# Reshaping a nanobody against CheW

A glutamate on one strand of CheW offers a partner two things: a backbone for hydrogen bonding and a negatively charged side chain. The target here is this chemotaxis protein, from a Thermotogota bacterium, and the binder is a nanobody. All structures are computed, as is every verdict on whether a substitution helps, harms or spares binding.

Target sequence: MWIPQGWLHDTKEGILVNESVELLEFKIGKQSLAFDVDAVEMVIEAPETTVVPGAPDFVRGVINLRGRIVTVIDLAMILELDIGDREPDQVLVLKVDGEEYGIPVHGVDEVFTIETSDIETPVSRSEKYVNKVKGIIKREDRLILYLDVNKILNIGEKEG

Starting nanobody: EVQLVESGGGLVQPGGSLRLSCAASGFDIGSFDMAWFRQAPGKEREFVAESTITGELAYGASVVGRFTMSRDDSKNTVYLQMNSLRAEDTAVYYCAADKDTDEITGEYYWGQGTLVTVSS

This is the structural model for those sequences.
């Protein structure tokens, strides 16, 4: 048995030792996307959304989740995705820095683990998408866009 | 006396299936949001699934697509169908009923749990 060799050690300089991430894959329209599973608190059947007059266009409204008001963010609009003819029937409930947000989606796949070395760096002519996509994951029949939750929610921009 | 009794746990191989049951007594599950939680050794208790009094379903991100919760109000019982089991699903699984009188606190009545071990 050979150790401690052949490996990027877990030093402070970022020597990697088989780093992996757990992701939750979901769909909006035909587009496959993923968030870090740690950002997703739960997946619920889409409840009735209450429209908030005067909210930005990407805010679909609010829902009542067990007595908490949760803002519903239209991720399809933010990413300019074609959602097709049917309405999203599930909502991902994200929890980031103590705040909850709902993301309507068309389907949720199982959690999967992937080595960070298998995540490709995105190449995009649009700064909007490059800043929101952390990486690209290739599958036999699809590409999965690995999203940056903080950039999607504009948390650093204080938009609420 | 409120009581929740889980059953159906056991040893199963990866990729296998189990169905857990939780029989309630002392209250009518039709008036309660019912839930499953789990706790693996050395970890905090984790939300698995919920069925509201109107039958709306919620799942934890780690189990969605593999687990299905259901309830049978006529038998006062809830179920958790667990498919495509993985080693990380090894845990004690708890049935819970959300206390309506303490809705703002999220307090639950808890069962004693049933052990699920996923191992080759």

Numbering is sequential along each chain, with no antibody scheme applied. The glutamate is target Glu45. In the starting model, the binder's CDR2 lies along its strand, framework residues meet target Val40, Met42, Val108 and Glu110, and binder Glu50, Asp98 and Tyr108 engage target Arg66. Each design is built from, and compared with, the best so far, called the incumbent.

## 1. Positions 57 and 108

In the variant with leucine 57 to isoleucine and tyrosine 108 to glutamate, predicted recognition of the target is far poorer. In the incumbent, Leu57 of CDR2 pairs its backbone with target Glu45, and Tyr108 of CDR3 hydrogen-bonds to target Arg66. The variant cannot be placed reliably, so neither substitution can be singled out.

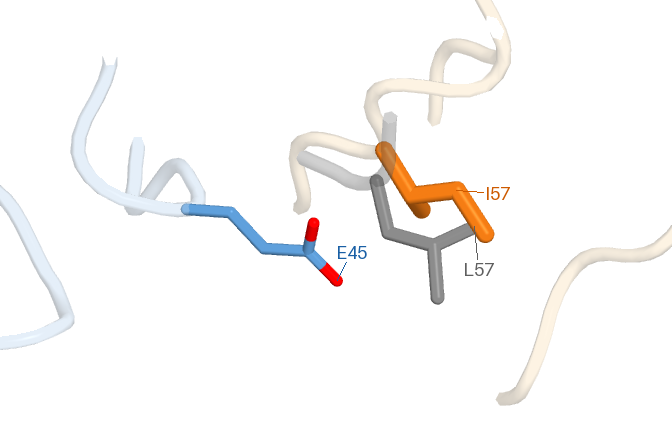
Leucine 57 to isoleucine beside target Glu45, with the old side chain gray, the new one orange and target residues blue. Throughout, dashed lines are the polar contacts of just the one model drawn; the description keeps to bonds found in a majority of the models.

## 2. Positions 103 and 105

The variant with glutamate 103 to glycine and threonine 105 to proline shows better predicted binding and becomes the incumbent. Neither CDR3 position touches the target steadily before or after, so contacts do not explain the gain. Glycine and proline may together favor a more suitable loop shape.

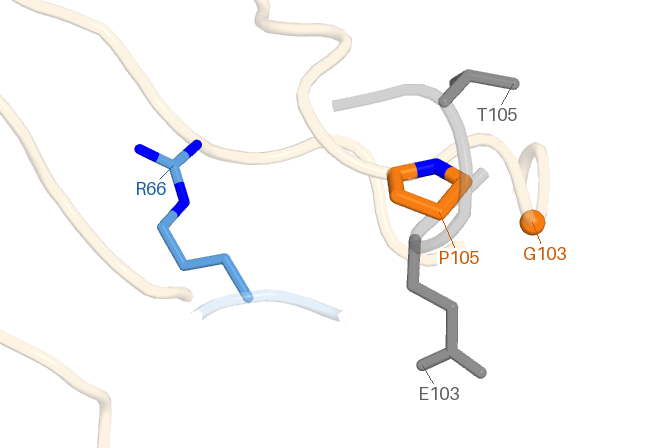
Glutamate 103 to glycine and threonine 105 to proline near target Arg66, with the old binder laid onto the new pose.

## 3. Positions 50 and 55

With glutamate 50 to tyrosine and glycine 55 to histidine, the binder's modelled hold on the target is much weaker. Glu50 in the incumbent forms a salt bridge with target Arg66, while Gly55 only grazes target Glu45. No dependable pose emerges. The lost charge, the two new rings in CDR2, or both could be responsible.

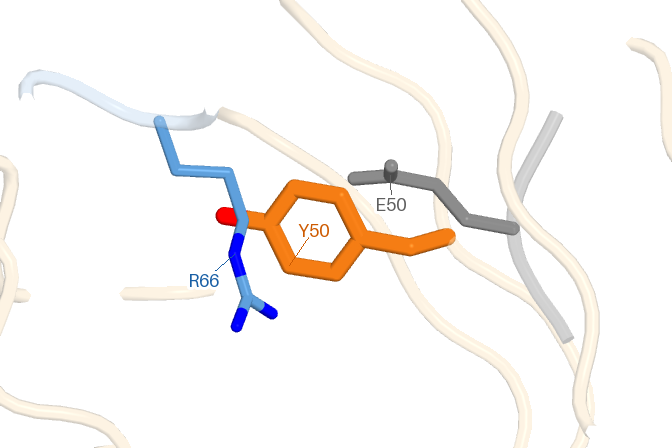
Glutamate 50 to tyrosine, shown with target Arg66.

## 4. Positions 55 and 58

With glycine 55 to asparagine and alanine 58 to phenylalanine, the computed interaction is greatly weakened, and the binder's placement is uncertain. The methyl group of Ala58 rests against target Ile44, where a phenyl ring may not fit, although this design cannot separate the two substitutions.

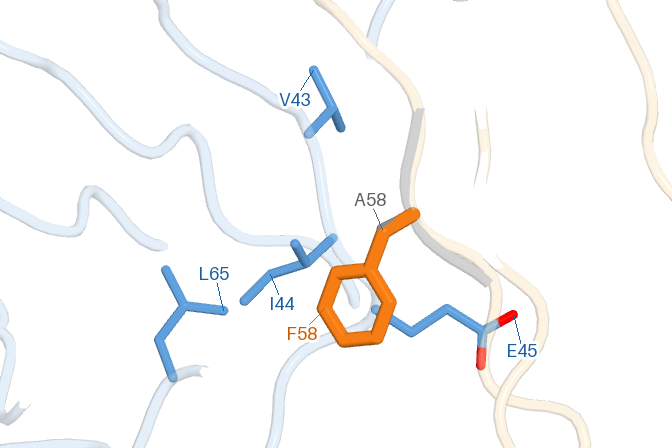
Alanine 58 to phenylalanine, laid onto the earlier design's pose beside target Val43, Ile44, Glu45 and Leu65.

## 5. Position 59

In the tyrosine 59 to tryptophan variant, predicted recognition is better, making it the new incumbent. This CDR2 residue keeps its backbone hydrogen bond to target Val43 and now also packs against Val43 and Glu45. Alternate side chains point to the same face of a strand, so the broader indole ring plausibly covers both the valine and the glutamate's hydrocarbon stem.

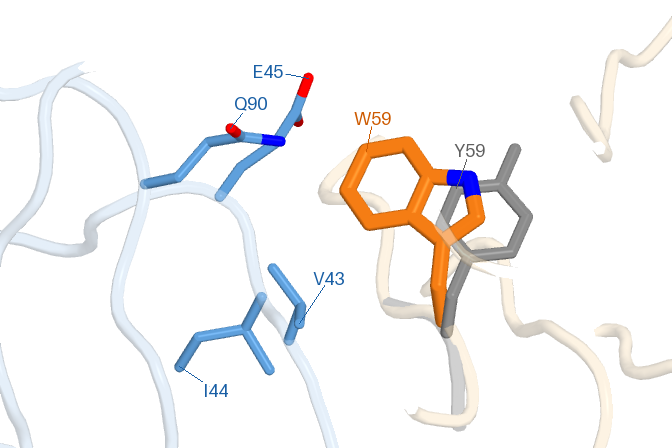
Tyrosine 59 to tryptophan among target Val43, Ile44, Glu45 and Gln90.

## 6. Positions 55 and 57

The variant with glycine 55 to tyrosine and leucine 57 to tyrosine shows far poorer predicted binding. Tyr55, like the glycine, only brushes target Glu45, and Tyr57 retains the leucine's backbone hydrogen bonds and packing there. However, binder Trp59 no longer packs against target Val43, suggesting that the added bulk disturbs the neighboring fit.

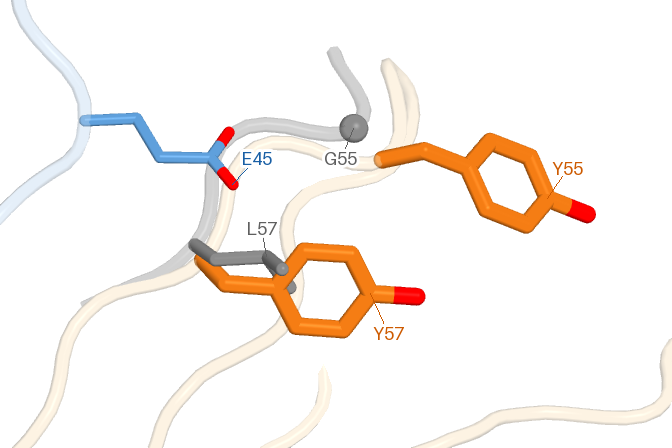
Glycine 55 to tyrosine and leucine 57 to tyrosine beside target Glu45.

## 7. Positions 55 and 57

With glycine 55 to isoleucine and leucine 57 to tyrosine, the predicted hold is much weaker. The incumbent's contacts with target Glu45 give way to an unresolved pose. Glycine allows backbone angles that branched isoleucine resists, which could matter here, but Tyr57 remains an equally possible cause.

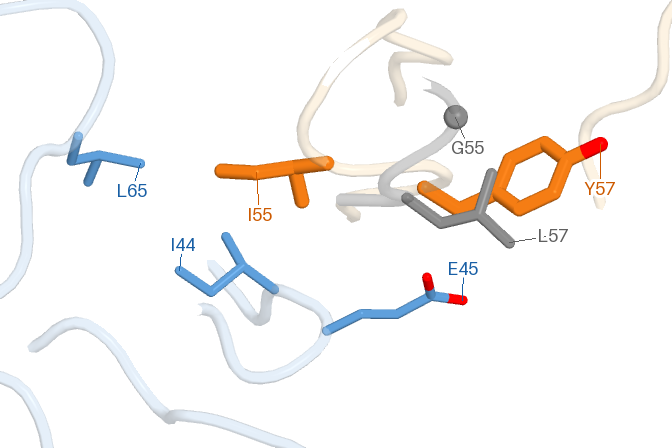
Glycine 55 to isoleucine and leucine 57 to tyrosine near target Ile44, Glu45 and Leu65.

## 8. Positions 59 and 100

With tryptophan 59 to tyrosine and aspartate 100 to serine, the modelled interaction is weakened. Tyr59 keeps the backbone bond to target Val43 but loses the packing on Val43 and Glu45, and binder Leu57 loses a hydrogen bond to Glu45. CDR3 position 100 has no lasting contact in either form, so the smaller ring is the likelier cause.

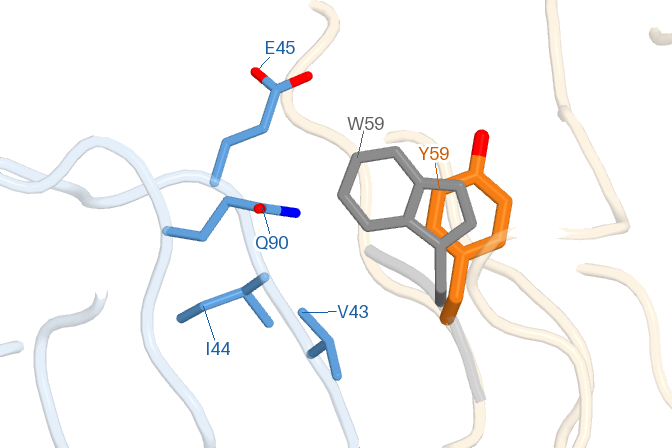
Tryptophan 59 to tyrosine among target Val43, Ile44, Glu45 and Gln90.

## 9. Positions 55 and 57

In the variant with glycine 55 to isoleucine and leucine 57 to glutamate, predicted recognition is far poorer, with no trustworthy pose. Leu57 lies against target Glu45, so a glutamate here may be repelled. Ile55, shared with design 7, could also account for the loss.

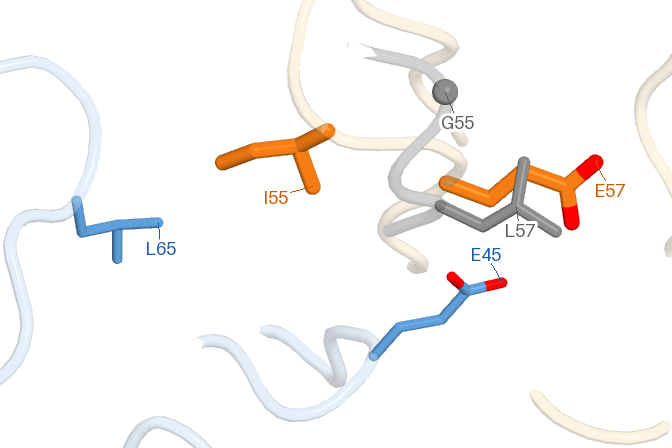
Glycine 55 to isoleucine and leucine 57 to glutamate near target Glu45 and Leu65.

## 10. Positions 56 and 106

The variant with glutamate 56 to arginine and glycine 106 to proline shows better predicted binding and takes over as incumbent. Glu56 in CDR2 scarcely reaches target Glu45, whereas Arg56 packs against Glu45 and Pro47 and hydrogen-bonds to the backbone of Ala46. A long, positive side chain should suit this acidic spot. Position 106 makes no steady contact either way, but proline could contribute by stiffening CDR3.

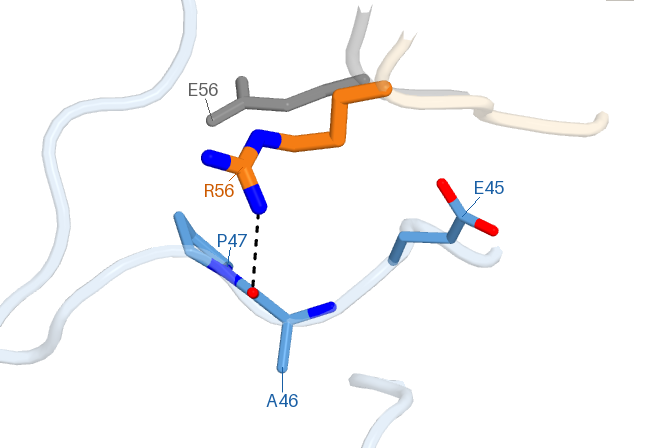
Glutamate 56 to arginine beside target Glu45, Ala46 and Pro47.

## 11. Position 58

In the alanine 58 to isoleucine variant, the computed hold is weaker. Isoleucine keeps the contact with target Ile44 and adds one with Met42. More contact need not mean a better fit: the larger side chain probably crowds the paired strands, as phenylalanine may in design 4.

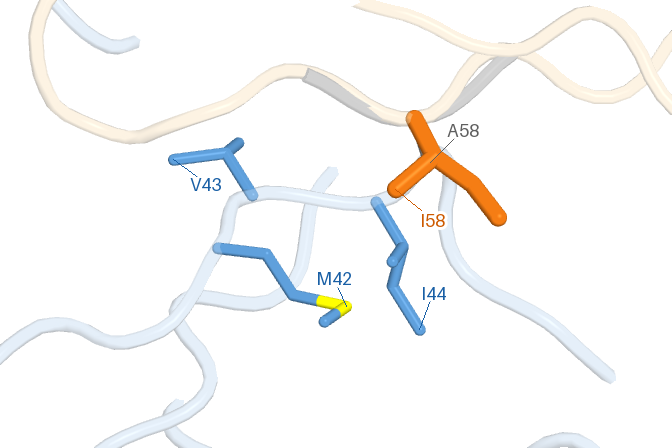
Alanine 58 to isoleucine against target Met42, Val43 and Ile44.

## 12. Position 55

In the glycine 55 to asparagine variant, the predicted interaction is essentially preserved, and the incumbent stays. Both residues merely skim target Glu45. Asparagine can adopt many of glycine's unusual backbone angles, which may explain the tolerance. This points toward Phe58 as the trouble in design 4, although the background differs.

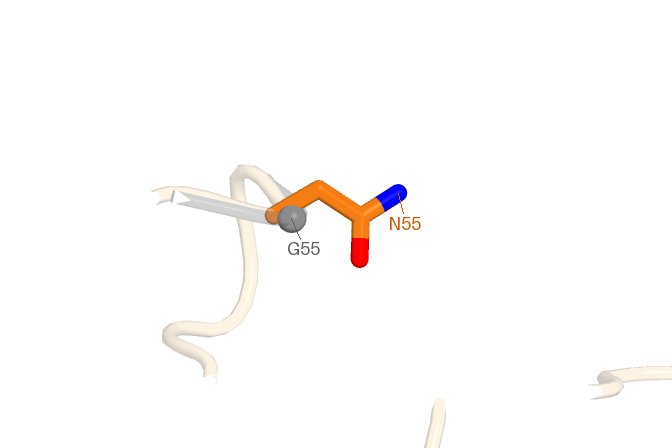
Glycine 55 to asparagine, with no target residue near enough to be drawn.

## 13. Position 57

In the leucine 57 to arginine variant, modelled recognition is about the same, so the substitution is not kept. Arginine retains the backbone bonds and packing with target Glu45 and adds a salt bridge to it. The cost of stripping water from the charges may cancel that benefit.

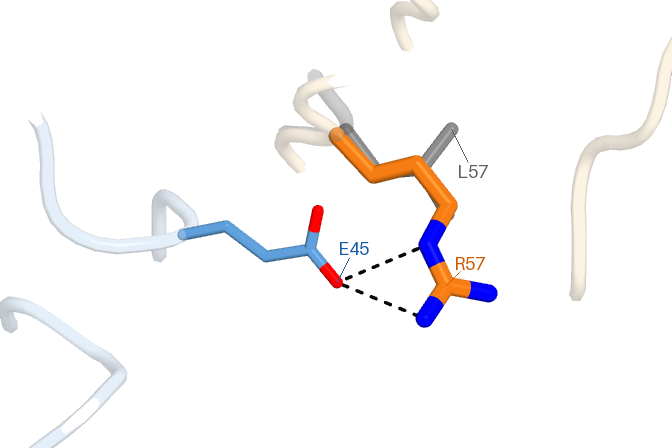
Leucine 57 to arginine beside target Glu45.

## 14. Positions 50 and 56

The variant with glutamate 50 to asparagine and arginine 56 to serine shows roughly unchanged predicted binding, and the incumbent stands. Asn50 gives up what is by now only a faint contact with target Arg66. Ser56 loses the contacts with target Ala46 and Pro47 and hardly touches Glu45. Meanwhile, the backbones of binder Asp100, Thr101 and Gly103 gain hydrogen bonds to target Arg66, possibly compensating.

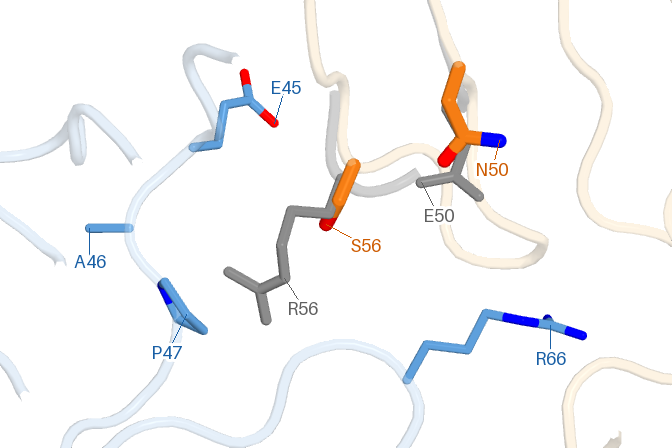
Glutamate 50 to asparagine and arginine 56 to serine, with target Glu45, Ala46, Pro47 and Arg66.

## 15. Position 59

In the tryptophan 59 to tyrosine variant, the predicted hold is much weaker. The backbone bond to target Val43 survives, but the packing on Val43 and Glu45 disappears. Made alone, this reversal supports the inference that the indole's larger surface matters.

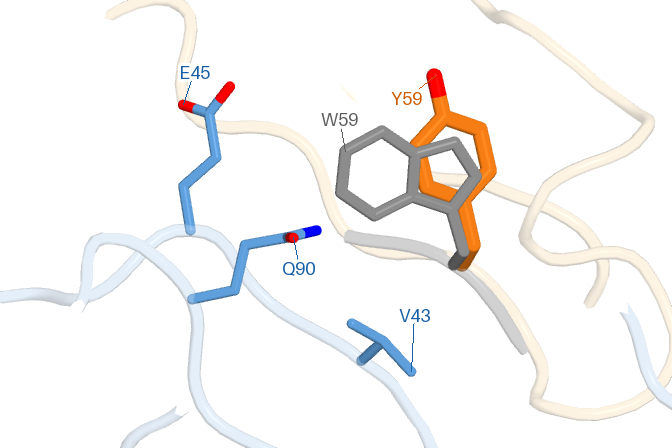
Tryptophan 59 to tyrosine beside target Val43, Glu45 and Gln90.

## What the target wants

Design 10 is the best overall, with a confidently modelled interface and far better predicted binding than the start. It carries glutamate 56 to arginine, tyrosine 59 to tryptophan, glutamate 103 to glycine, threonine 105 to proline and glycine 106 to proline.

Final nanobody: EVQLVESGGGLVQPGGSLRLSCAASGFDIGSFDMAWFRQAPGKEREFVAESTITGRLAWGASVVGRFTMSRDDSKNTVYLQMNSLRAEDTAVYYCAADKDTDGIPPEYYWGQGTLVTVSS

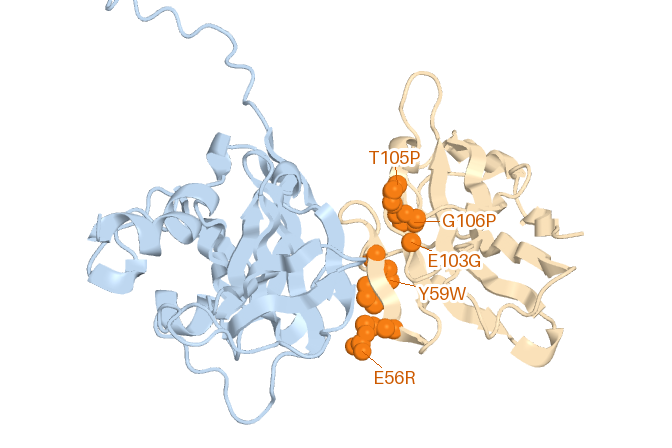
The final complex, with the target pale blue, the binder pale orange and side chains that differ from the start as orange spheres.

The predictions favor a CDR2 that pairs its backbone with target Val43 and Glu45 through binder positions 59 and 57. Position 59 wants tryptophan, position 58 a small side chain against target Ile44, and position 57 accepts leucine or arginine. Arginine at 56 extends the interface to target Ala46 and Pro47, although it is never tested alone and proves replaceable when position 50 also changes. Position 55 takes glycine or asparagine.

The framework supplies further contacts, untested by substitution. Binder Ala61 meets target Val40, and binder Val64 meets target Leu24, Val43 and Val108. Binder Arg66 packs against target Glu110, while binder Arg86 forms a salt bridge with it and bonds to the backbone of Val111. In CDR3, Ile104 rests on target Gly67, and the glycine and prolines nearby may help indirectly.

The models argue against enlarging position 58 or shrinking the ring at 59. Bulky residues at 55, and isoleucine, tyrosine or glutamate at 57, also warrant caution, though these appear only in paired substitutions.